# Fitting a minibinder to the helices of a DUF1507 protein

The surface this binder covers is almost entirely helical, with hydrophobic side chains interspersed among charged and polar ones. It belongs to a DUF1507 family protein from Ligilactobacillus, and the sequence used here may be a single domain of it. The binder, an 83-residue minibinder, meets that surface mainly through its first and third helices. All structures and binding outcomes here are a prediction model's estimates, and none has been measured.

Target sequence: MENFISKQQALAVLQQDAAEICDLLGKQSNILCRTDCPAFEEVADTRLYGFSCEVKFLIRSGLLTTSEGHQLIKELEEKLGNIQERVTPDVGVEWE

Starting binder: SFIRIIFSIYPEFRRLLRILPQLEDEEEIIRRFNRFVDIRQENIQYVEDNMEDNEEDEDALQGLKKLLGTFRFAFDRFLLARQ

Backbone model:
Amino acid sequence: MENFISKQQALAVLQQDAAEICDLLGKQSNILCRTDCPAFEEVADTRLYGFSCEVKFLIRSGLLTTSEGHQLIKELEEKLGNIQERVTPDVGVEWE
Amino acid sequence: SFIRIIFSIYPEFRRLLRILPQLEDEEEIIRRFNRFVDIRQENIQYVEDNMEDNEEDEDALQGLKKLLGTFRFAFDRFLLARQ
């Protein structure tokens, strides 16, 4: 148990982490977006960094191929971009 | 307004993320992150001690908590990737 996880378990962890990131940024009451896109972008970039570290670990562990890892990251990036477009329209943003 | 506290955090964390990969000593890496977290906990406590019953202050408190969670998410996985 502590010495091995399955590929299916690894993918489930990644899927849960991706869903949590999307929920965080999509259900936000807008404090992050009210402060403009930099606040949204900073949270999204930071969480995406952590997700990509997790993917790198799983690739190095042999549970994912490089191609699979890149696809998972790309898919999350696309979801975050769609969320950003929905919660922060293309308006130049500034702190008020 | 407590939103200014939120806005000041990003440069500090970005600087931390640039430095930590350059360090070889994992204990020092953890120590630096723990100090960063401690400051964020102090920010949360300051807001809790001084906030008024209004939507803006509540939003700021929740924003700080979400940022702390975001930094912990990233750091834990940074450590994982080092192994």
């Amino acid at each position: 148990m502590e010495n091995f996880i399955s590929k299916q378990q690894a993918l489930a962890v990644l899927q849960q982490d991706a869903a949590e990131i999307c929920d965080l940024l999509g259900k936000q009451s807008n404090i992050l977006c009210r402060t403009d896109c930099p606040a949204f972008e900073e949270v999204a970039d930071t969480r995406l960094y952590g997700f990509s570290c997790e993917v790198k670990f799983l690739i190095r562990s042999g549970l994912l191929t490089t191609s699979e890892g890149h696809q998972l990251i790309k898919e999350l990036e696309e979801k975050l971009g769609n969320i950003q477009e929905r919660v922060t329209p293309d308006v130049g943003v500034e702190w008020e | 307004s407590f939103i200014r506290i939120i806005f000041s955090i990003y440069p500090e964390f970005r600087r931390l993320l640039r430095i930590l990969p350059q360090l070889e000593d994992e204990e020092e890496i953890i120590r630096r992150f723990n100090r960063f977290v401690d400051i964020r906990q102090e920010n949360i406590q300051y807001v809790e001690d001084n906030m008024e019953d209004n939507e803006e202050d509540e939003d700021a408190l929740q924003g700080l908590k979400k940022l702390l969670g975001t930094f912990r998410f990233a750091f834990d996985r940074f450590l994982l990737a080092r192994q």

Each mutant is made from the best design so far, called the incumbent, and is compared with it.

## Along the binder's third helix

Binder Gly63, in helix 3, only grazes target Ile31. How would you classify Gly63 to Thr: affinity-enhancing, affinity-reducing or neutral?

Strongly affinity-reducing, by prediction. The mutant has no reliable bound arrangement, so there are no new contacts to explain the result. Threonine adds a branched side chain where there was none, and the interface of this design may not accommodate it. The starting binder remains the incumbent.

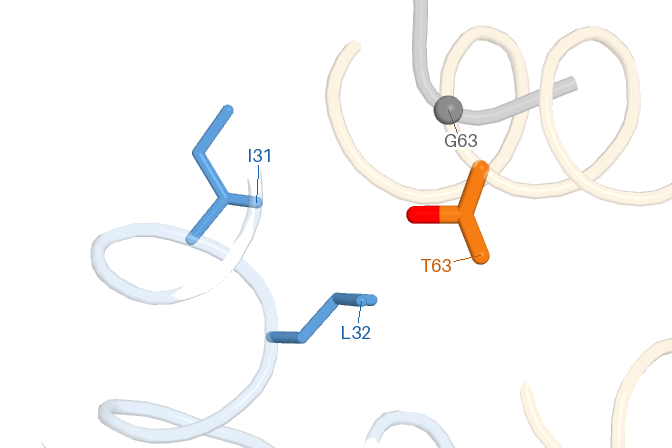
Binder Gly63 to Thr, with the old residue in gray, the new side chain in orange, and target Ile31 and Leu32 in blue. Only one of the repeated predictions is pictured each time, with dashes for its possible hydrogen bonds; the text goes by what most predictions agree on, which may be fewer bonds.

Farther along the helix, binder Ala74 rests against target Thr46. Should you worry that Ala74 to Tyr might wreck binding?

Yes, binding is predicted to worsen greatly, and the binder can no longer be placed with confidence. Alanine's methyl group lets helices approach closely, so a tyrosine ring probably props them apart. Alanine stays.

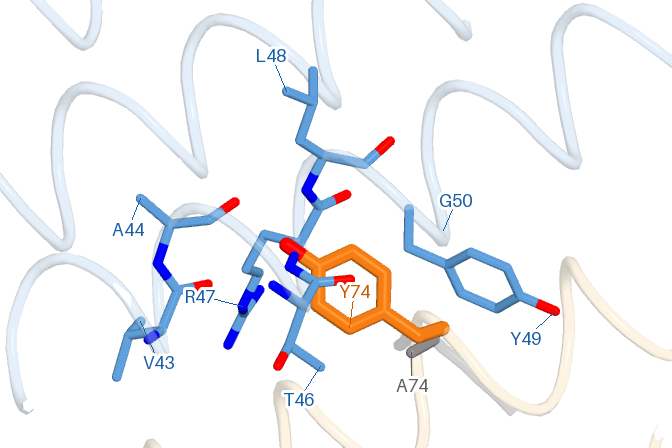
Binder Ala74 to Tyr, overlaid on the incumbent's pose near target Val43, Thr46, Arg47 and Gly50.

Binder Phe73 lies among target Asp17, Ile21, Arg47 and Gly50. Would you say Phe73 to Asp weakens or strengthens the grip?

It weakens the modelled grip severely, and no convincing complex emerges. Aspartate could in principle pair with target Arg47, but it gives up the ring covering Ile21 and Gly50 and brings a negative charge near Asp17. Either cost could outweigh that pairing.

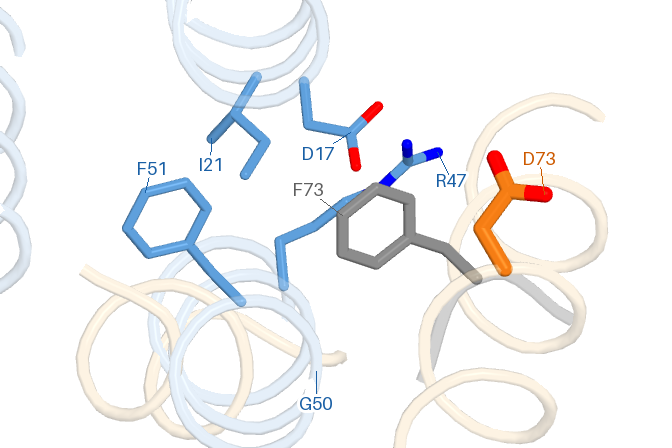
Binder Phe73 to Asp, overlaid on the incumbent's pose among target Asp17, Ile21, Arg47 and Gly50.

Near the end of helix 3, binder Leu80 leans on target Phe57. Does Leu80 to Gly count as enhancing affinity, reducing it or leaving it alone?

It sharply reduces the computed affinity and leaves the binder's position uncertain. Glycine removes the hydrophobic partner of that aromatic ring, and its flexible backbone also tends to destabilize helices. Both effects may contribute, and this mutant cannot separate them.

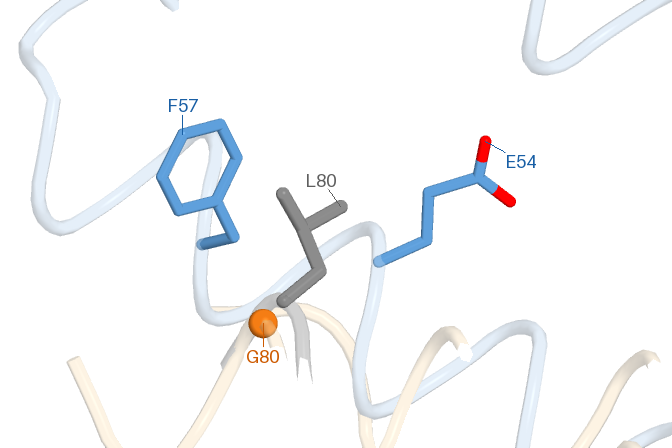
Binder Leu80 to Gly, overlaid on the incumbent's pose beside target Glu54 and Phe57.

## The phenylalanines of helices 1 and 3

From helix 1, binder Phe13 also reaches target Thr46. Is there reason to fear for binding with Phe13 to Thr?

Yes, a large loss is predicted, with no dependable docking. Threonine is probably too short to fill the ring's place, leaving a gap where the two binder helices converge on the target. The incumbent keeps Phe13.

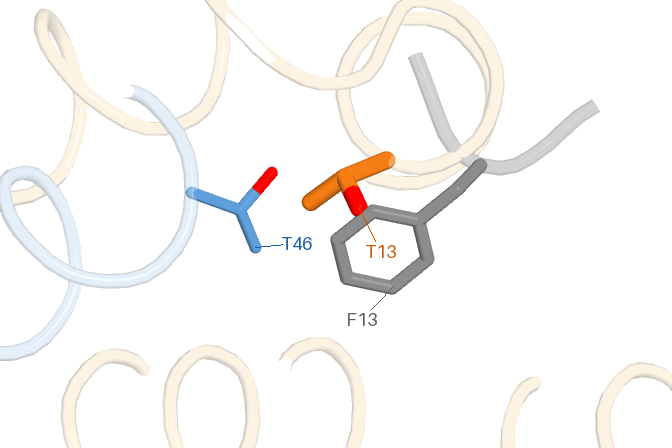
Binder Phe13 to Thr, overlaid on the incumbent's pose next to target Thr46.

Return to binder Phe73, whose ring touches target Asp17, Ile21, Arg47 and Gly50. Does Phe73 to Tyr, which adds just a hydroxyl, loosen or tighten the hold?

It is expected to loosen it drastically. As with aspartate, no trustworthy bound structure results. Keeping an aromatic ring is apparently insufficient: the hydroxyl may lack room, or may be buried without a well-placed hydrogen-bond partner. Both mutants suggest a site suited to a nonpolar group of phenylalanine's size.

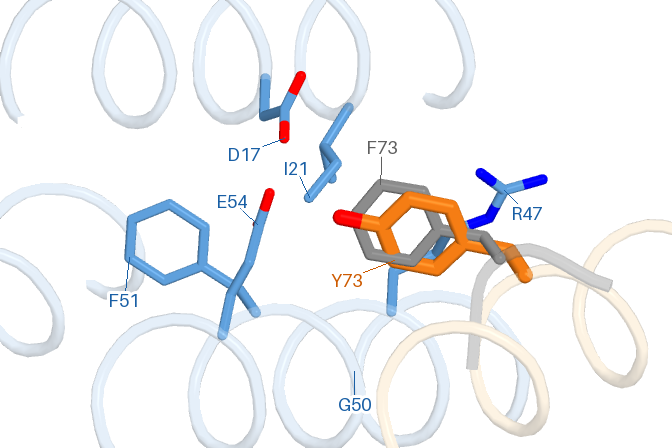
Binder Phe73 to Tyr, surrounded by target Asp17, Ile21, Arg47, Gly50, Phe51 and Glu54.

Binder Phe7, in helix 1, has no consistent contact with the target. Would you call Phe7 to Arg affinity-enhancing, affinity-reducing or neutral?

Affinity-enhancing in the model, and the Arg7 mutant becomes the incumbent. Arginine makes no lasting contact in this mutant either, so contacts do not explain the gain. It may help to replace an exposed hydrophobic ring with a soluble side chain, or to add positive charge near an acidic target.

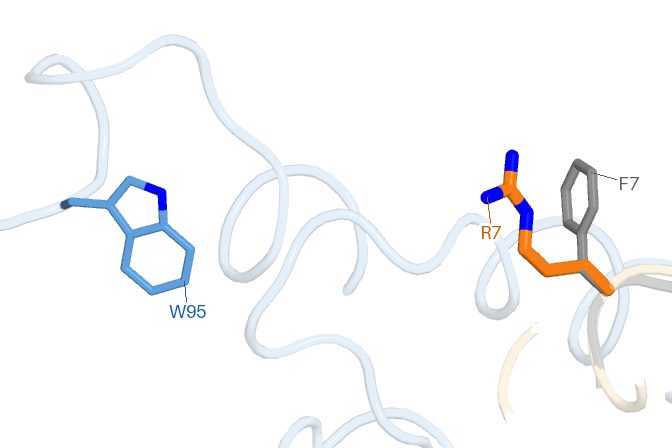
Binder Phe7 to Arg, shown with target Trp95.

## Opposite target Thr46

With Arg7 in place, binder Ala74 still sits against target Thr46. Should Ala74 to Tyr be a worry in this background?

Yes, predicted binding again falls a long way, and the complex has no well-defined arrangement. The change in helix 1 seems to do nothing to relieve the likely crowding here.

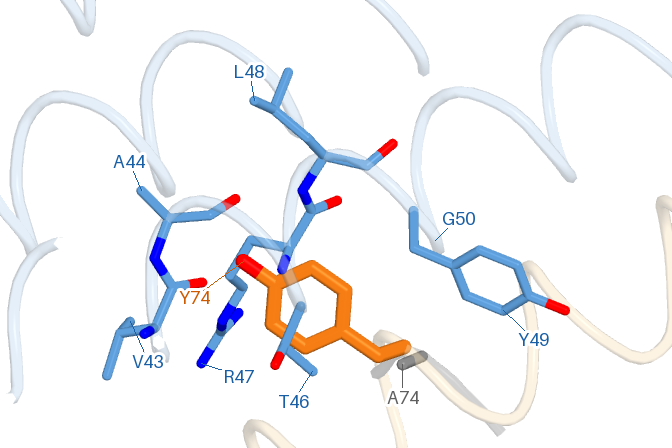
Binder Ala74 to Tyr, overlaid on the Arg7 incumbent's pose near target Thr46, Arg47, Tyr49 and Gly50.

Ala74 to Arg replaces that same binder methyl group on target Thr46 with a long, flexible, charged side chain. Would you expect a weaker or a stronger grip?

A much weaker one is predicted, again without a credible placement. Arginine can bend, and the target has acidic residues nearby, yet it fares poorly just as tyrosine does. Bulk is their likeliest shared problem, and Ala74 is retained.

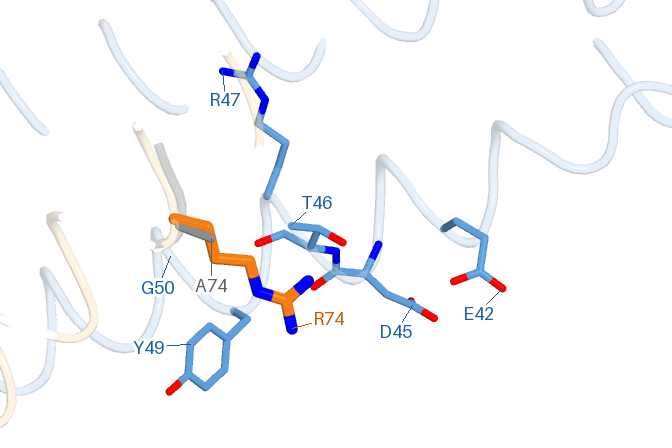
Binder Ala74 to Arg, overlaid on the incumbent's pose near target Glu42, Asp45, Thr46 and Arg47.

## Nonpolar and charged contacts on helix 3

In the incumbent, binder Lys66 lies against target Leu24. Where does Lys66 to Val belong: with mutations that raise affinity, lower it or change nothing?

It raises the predicted affinity, so Val66 joins Arg7 in the incumbent. Valine keeps the contact with target Leu24 and also meets Gln28, Leu32 and Val43. Elsewhere, binder Gln62 settles against target Ile31, while binder Phe78 leaves target Tyr49. A compact hydrophobic side chain probably suits this largely nonpolar patch better than a long charged one.

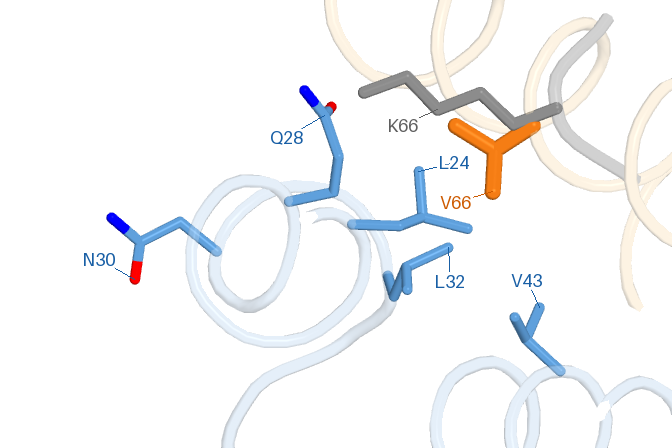
Binder Lys66 to Val, facing target Leu24, Gln28, Leu32 and Val43.

The backbone of binder Gly69 forms a hydrogen bond with target Arg47. Should you be concerned that Gly69 to Asp might spoil binding?

No, it seems to leave the modelled binding about where it was. Asp69 forms a salt bridge with target Arg47, and binder Leu67 now touches target Val43. The attraction may only repay the cost of stripping water from the charges, so a new salt bridge need not be a gain. The incumbent keeps glycine.

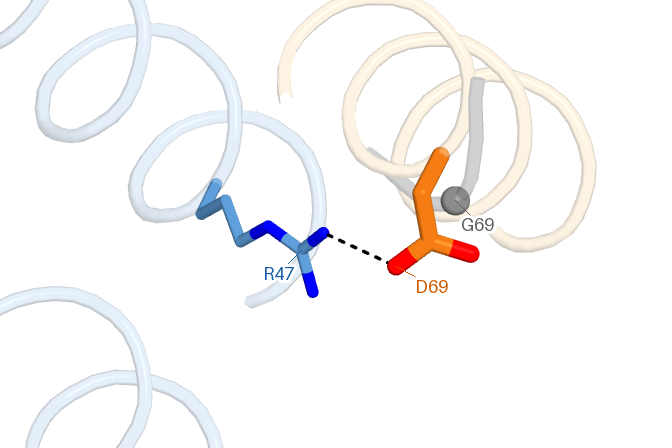
Binder Gly69 to Asp, beside target Arg47.

Binder Val66 nestles among target Leu24, Gln28, Leu32 and Val43. What is your advice on Val66 to Asp: does it weaken or strengthen the grip?

It weakens the computed grip greatly. Aspartate still touches target Leu24 and Gln28, even forming a hydrogen bond to the latter, but loses Leu32 and Val43. Binder Gln62 also parts from target Ile31, while binder Leu80 picks up target Glu54. The hydrogen bond probably cannot compensate for putting a charge against a greasy surface.

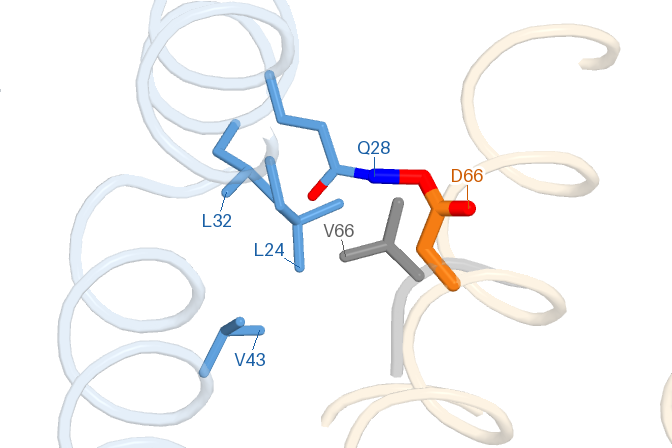
Binder Val66 to Asp, with target Leu24, Gln28, Leu32 and Val43.

Binder Arg77 makes salt bridges to target Asp17 and Glu54 and lies along Gly50 and Glu54. Is Arg77 to Thr favorable, unfavorable or neutral for affinity?

Highly unfavorable, according to the prediction. Threonine maintains contact with target Gly50 and Glu54, but the salt bridges disappear. That points to arginine's reach and positive charge as what matters between these acidic side chains.

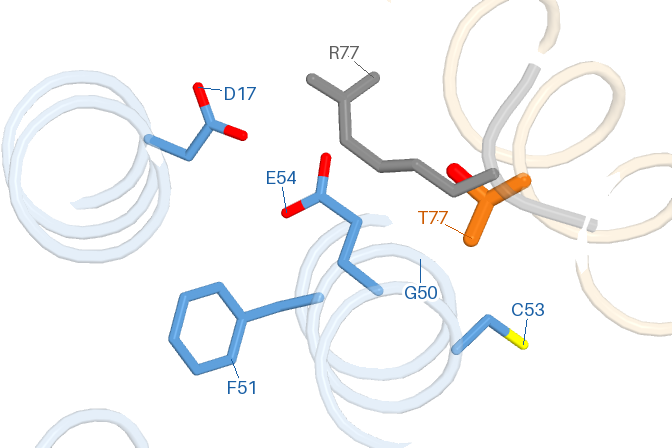
Binder Arg77 to Thr, near target Asp17, Gly50 and Glu54.

Val66 to Arg puts a positive charge where the binder's valine meets target Leu24, Gln28, Leu32 and Val43. Is binding at risk?

Yes, it is predicted to worsen, though less steeply than with aspartate. Arginine retains only target Leu24 and Gln28, and binder Gln62 again loses target Ile31. Lysine, aspartate and arginine all trail valine, which suggests that this patch prefers nonpolar packing to charge of either sign.

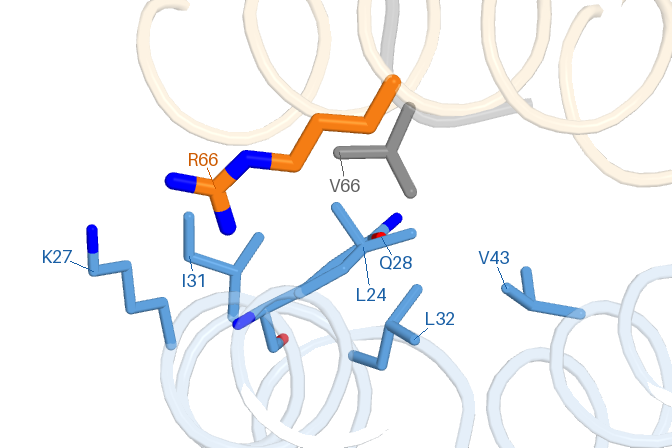
Binder Val66 to Arg, among target Leu24, Lys27, Gln28, Ile31, Leu32 and Val43.

Binder Thr70 fits against target Val43, Thr46 and Arg47, with a hydrogen bond to Arg47. Could you say whether Thr70 to Val slackens or firms the hold?

It slackens the predicted hold severely, leaving no reliable model of the complex. Valine has almost the same shape as threonine, with a methyl replacing the hydroxyl, so losing that polar group is the likeliest cause. Thr70 stays.

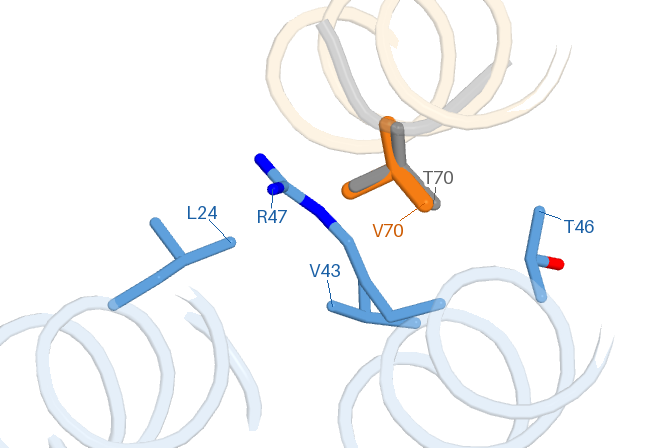
Binder Thr70 to Val, with target Leu24, Val43, Thr46 and Arg47.

## Around target Tyr49 and Ile31

In helix 1, binder Leu17 contacts target Tyr49. Would you class Leu17 to Ala as affinity-enhancing, affinity-reducing or neutral?

Essentially neutral in the prediction, and leucine is kept. Ala17 has no persistent target contact, and binder Val66 loses target Leu32. Meanwhile, binder Ile3 reaches target Arg34 and Cys37, and binder Ile6 also meets Cys37. These gains may offset the losses, or the leucine may simply contribute little.

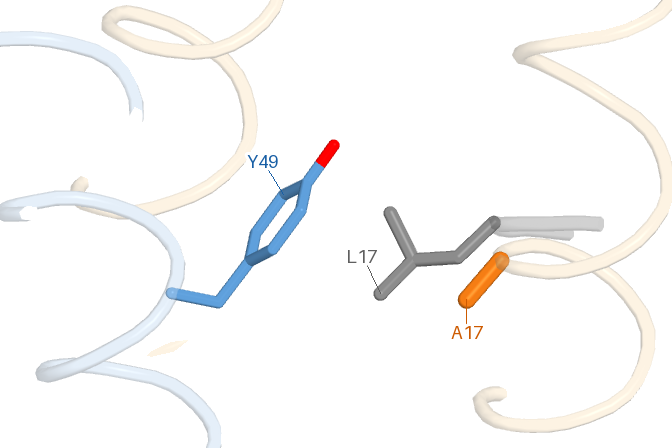
Binder Leu17 to Ala, opposite target Tyr49.

Binder Gly63 still just brushes target Ile31, in an incumbent that now carries Arg7 and Val66. Should you worry that Gly63 to Thr might wreck binding here?

No, it is predicted to enhance binding, and this mutant becomes the incumbent. Thr63 rests on target Leu32 and Thr35 and forms a hydrogen bond with Thr35. Binder Asp59 gains a backbone hydrogen bond to target Thr35, and binder Gln62 touches target Gln28.

The same mutation fares very badly in the starting binder. Val66, about one helical turn away, may seat the helix so that threonine fits, but the backgrounds also differ at position 7, and no mutant separates the two influences.

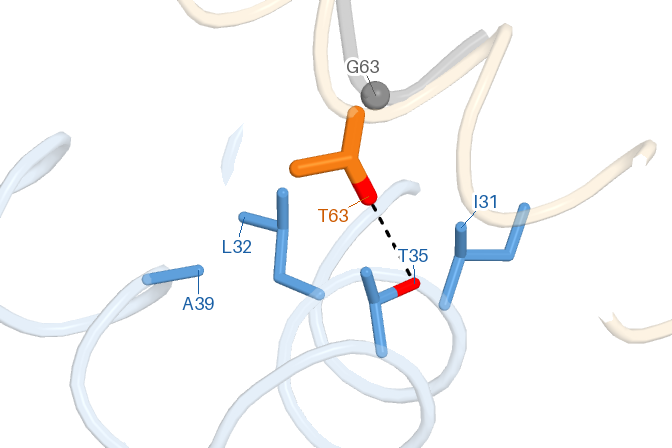
Binder Gly63 to Thr, with target Ile31, Leu32, Thr35 and Ala39.

## The interface as a whole

The best design combines Phe7 to Arg, Gly63 to Thr and Lys66 to Val. It is predicted to bind far better than the starting binder, and its interface is modelled with confidence.

Final binder: SFIRIIRSIYPEFRRLLRILPQLEDEEEIIRRFNRFVDIRQENIQYVEDNMEDNEEDEDALQTLKVLLGTFRFAFDRFLLARQ

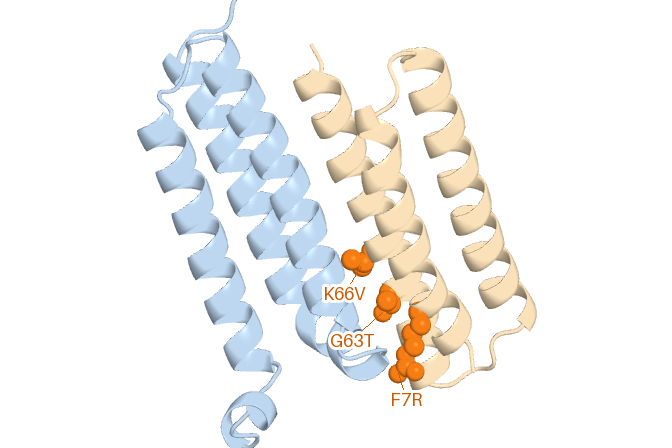
The final complex, with the target in pale blue, the binder in pale orange, and binder Arg7, Thr63 and Val66 as orange spheres.

The predictions favor a binder whose third helix matches the changing chemistry of the target. At one end, they favor compact, nonpolar Val66 against target Leu24, Leu32 and Val43, and, with Arg7 and Val66 present, Thr63 bonded to target Thr35. In the middle, they favor a hydroxyl at binder position 70 for target Arg47, phenylalanine at 73 and a small side chain at 74. Farther along, binder Arg77 bridges target Asp17 and Glu54, and hydrophobic Leu80 covers target Phe57.

On helix 1, the preference is for the large nonpolar ring of Phe13 against target Thr46, and for arginine at position 7, which in the final complex forms a salt bridge with target Asp36. Binder Tyr10 and Arg14 both contact target Glu42, although no mutant tests them. Binder positions 17 and 69 tolerate the substitutions tried.

The changes to avoid in the binder, as far as these predictions go, are charge at 66, bulk at 74, added polarity at 73, loss of the hydroxyl at 70, and short replacements at 13, 77 or 80. Position 63 is best judged together with the rest of the design, since the same side chain can lower predicted binding in one background and raise it in another.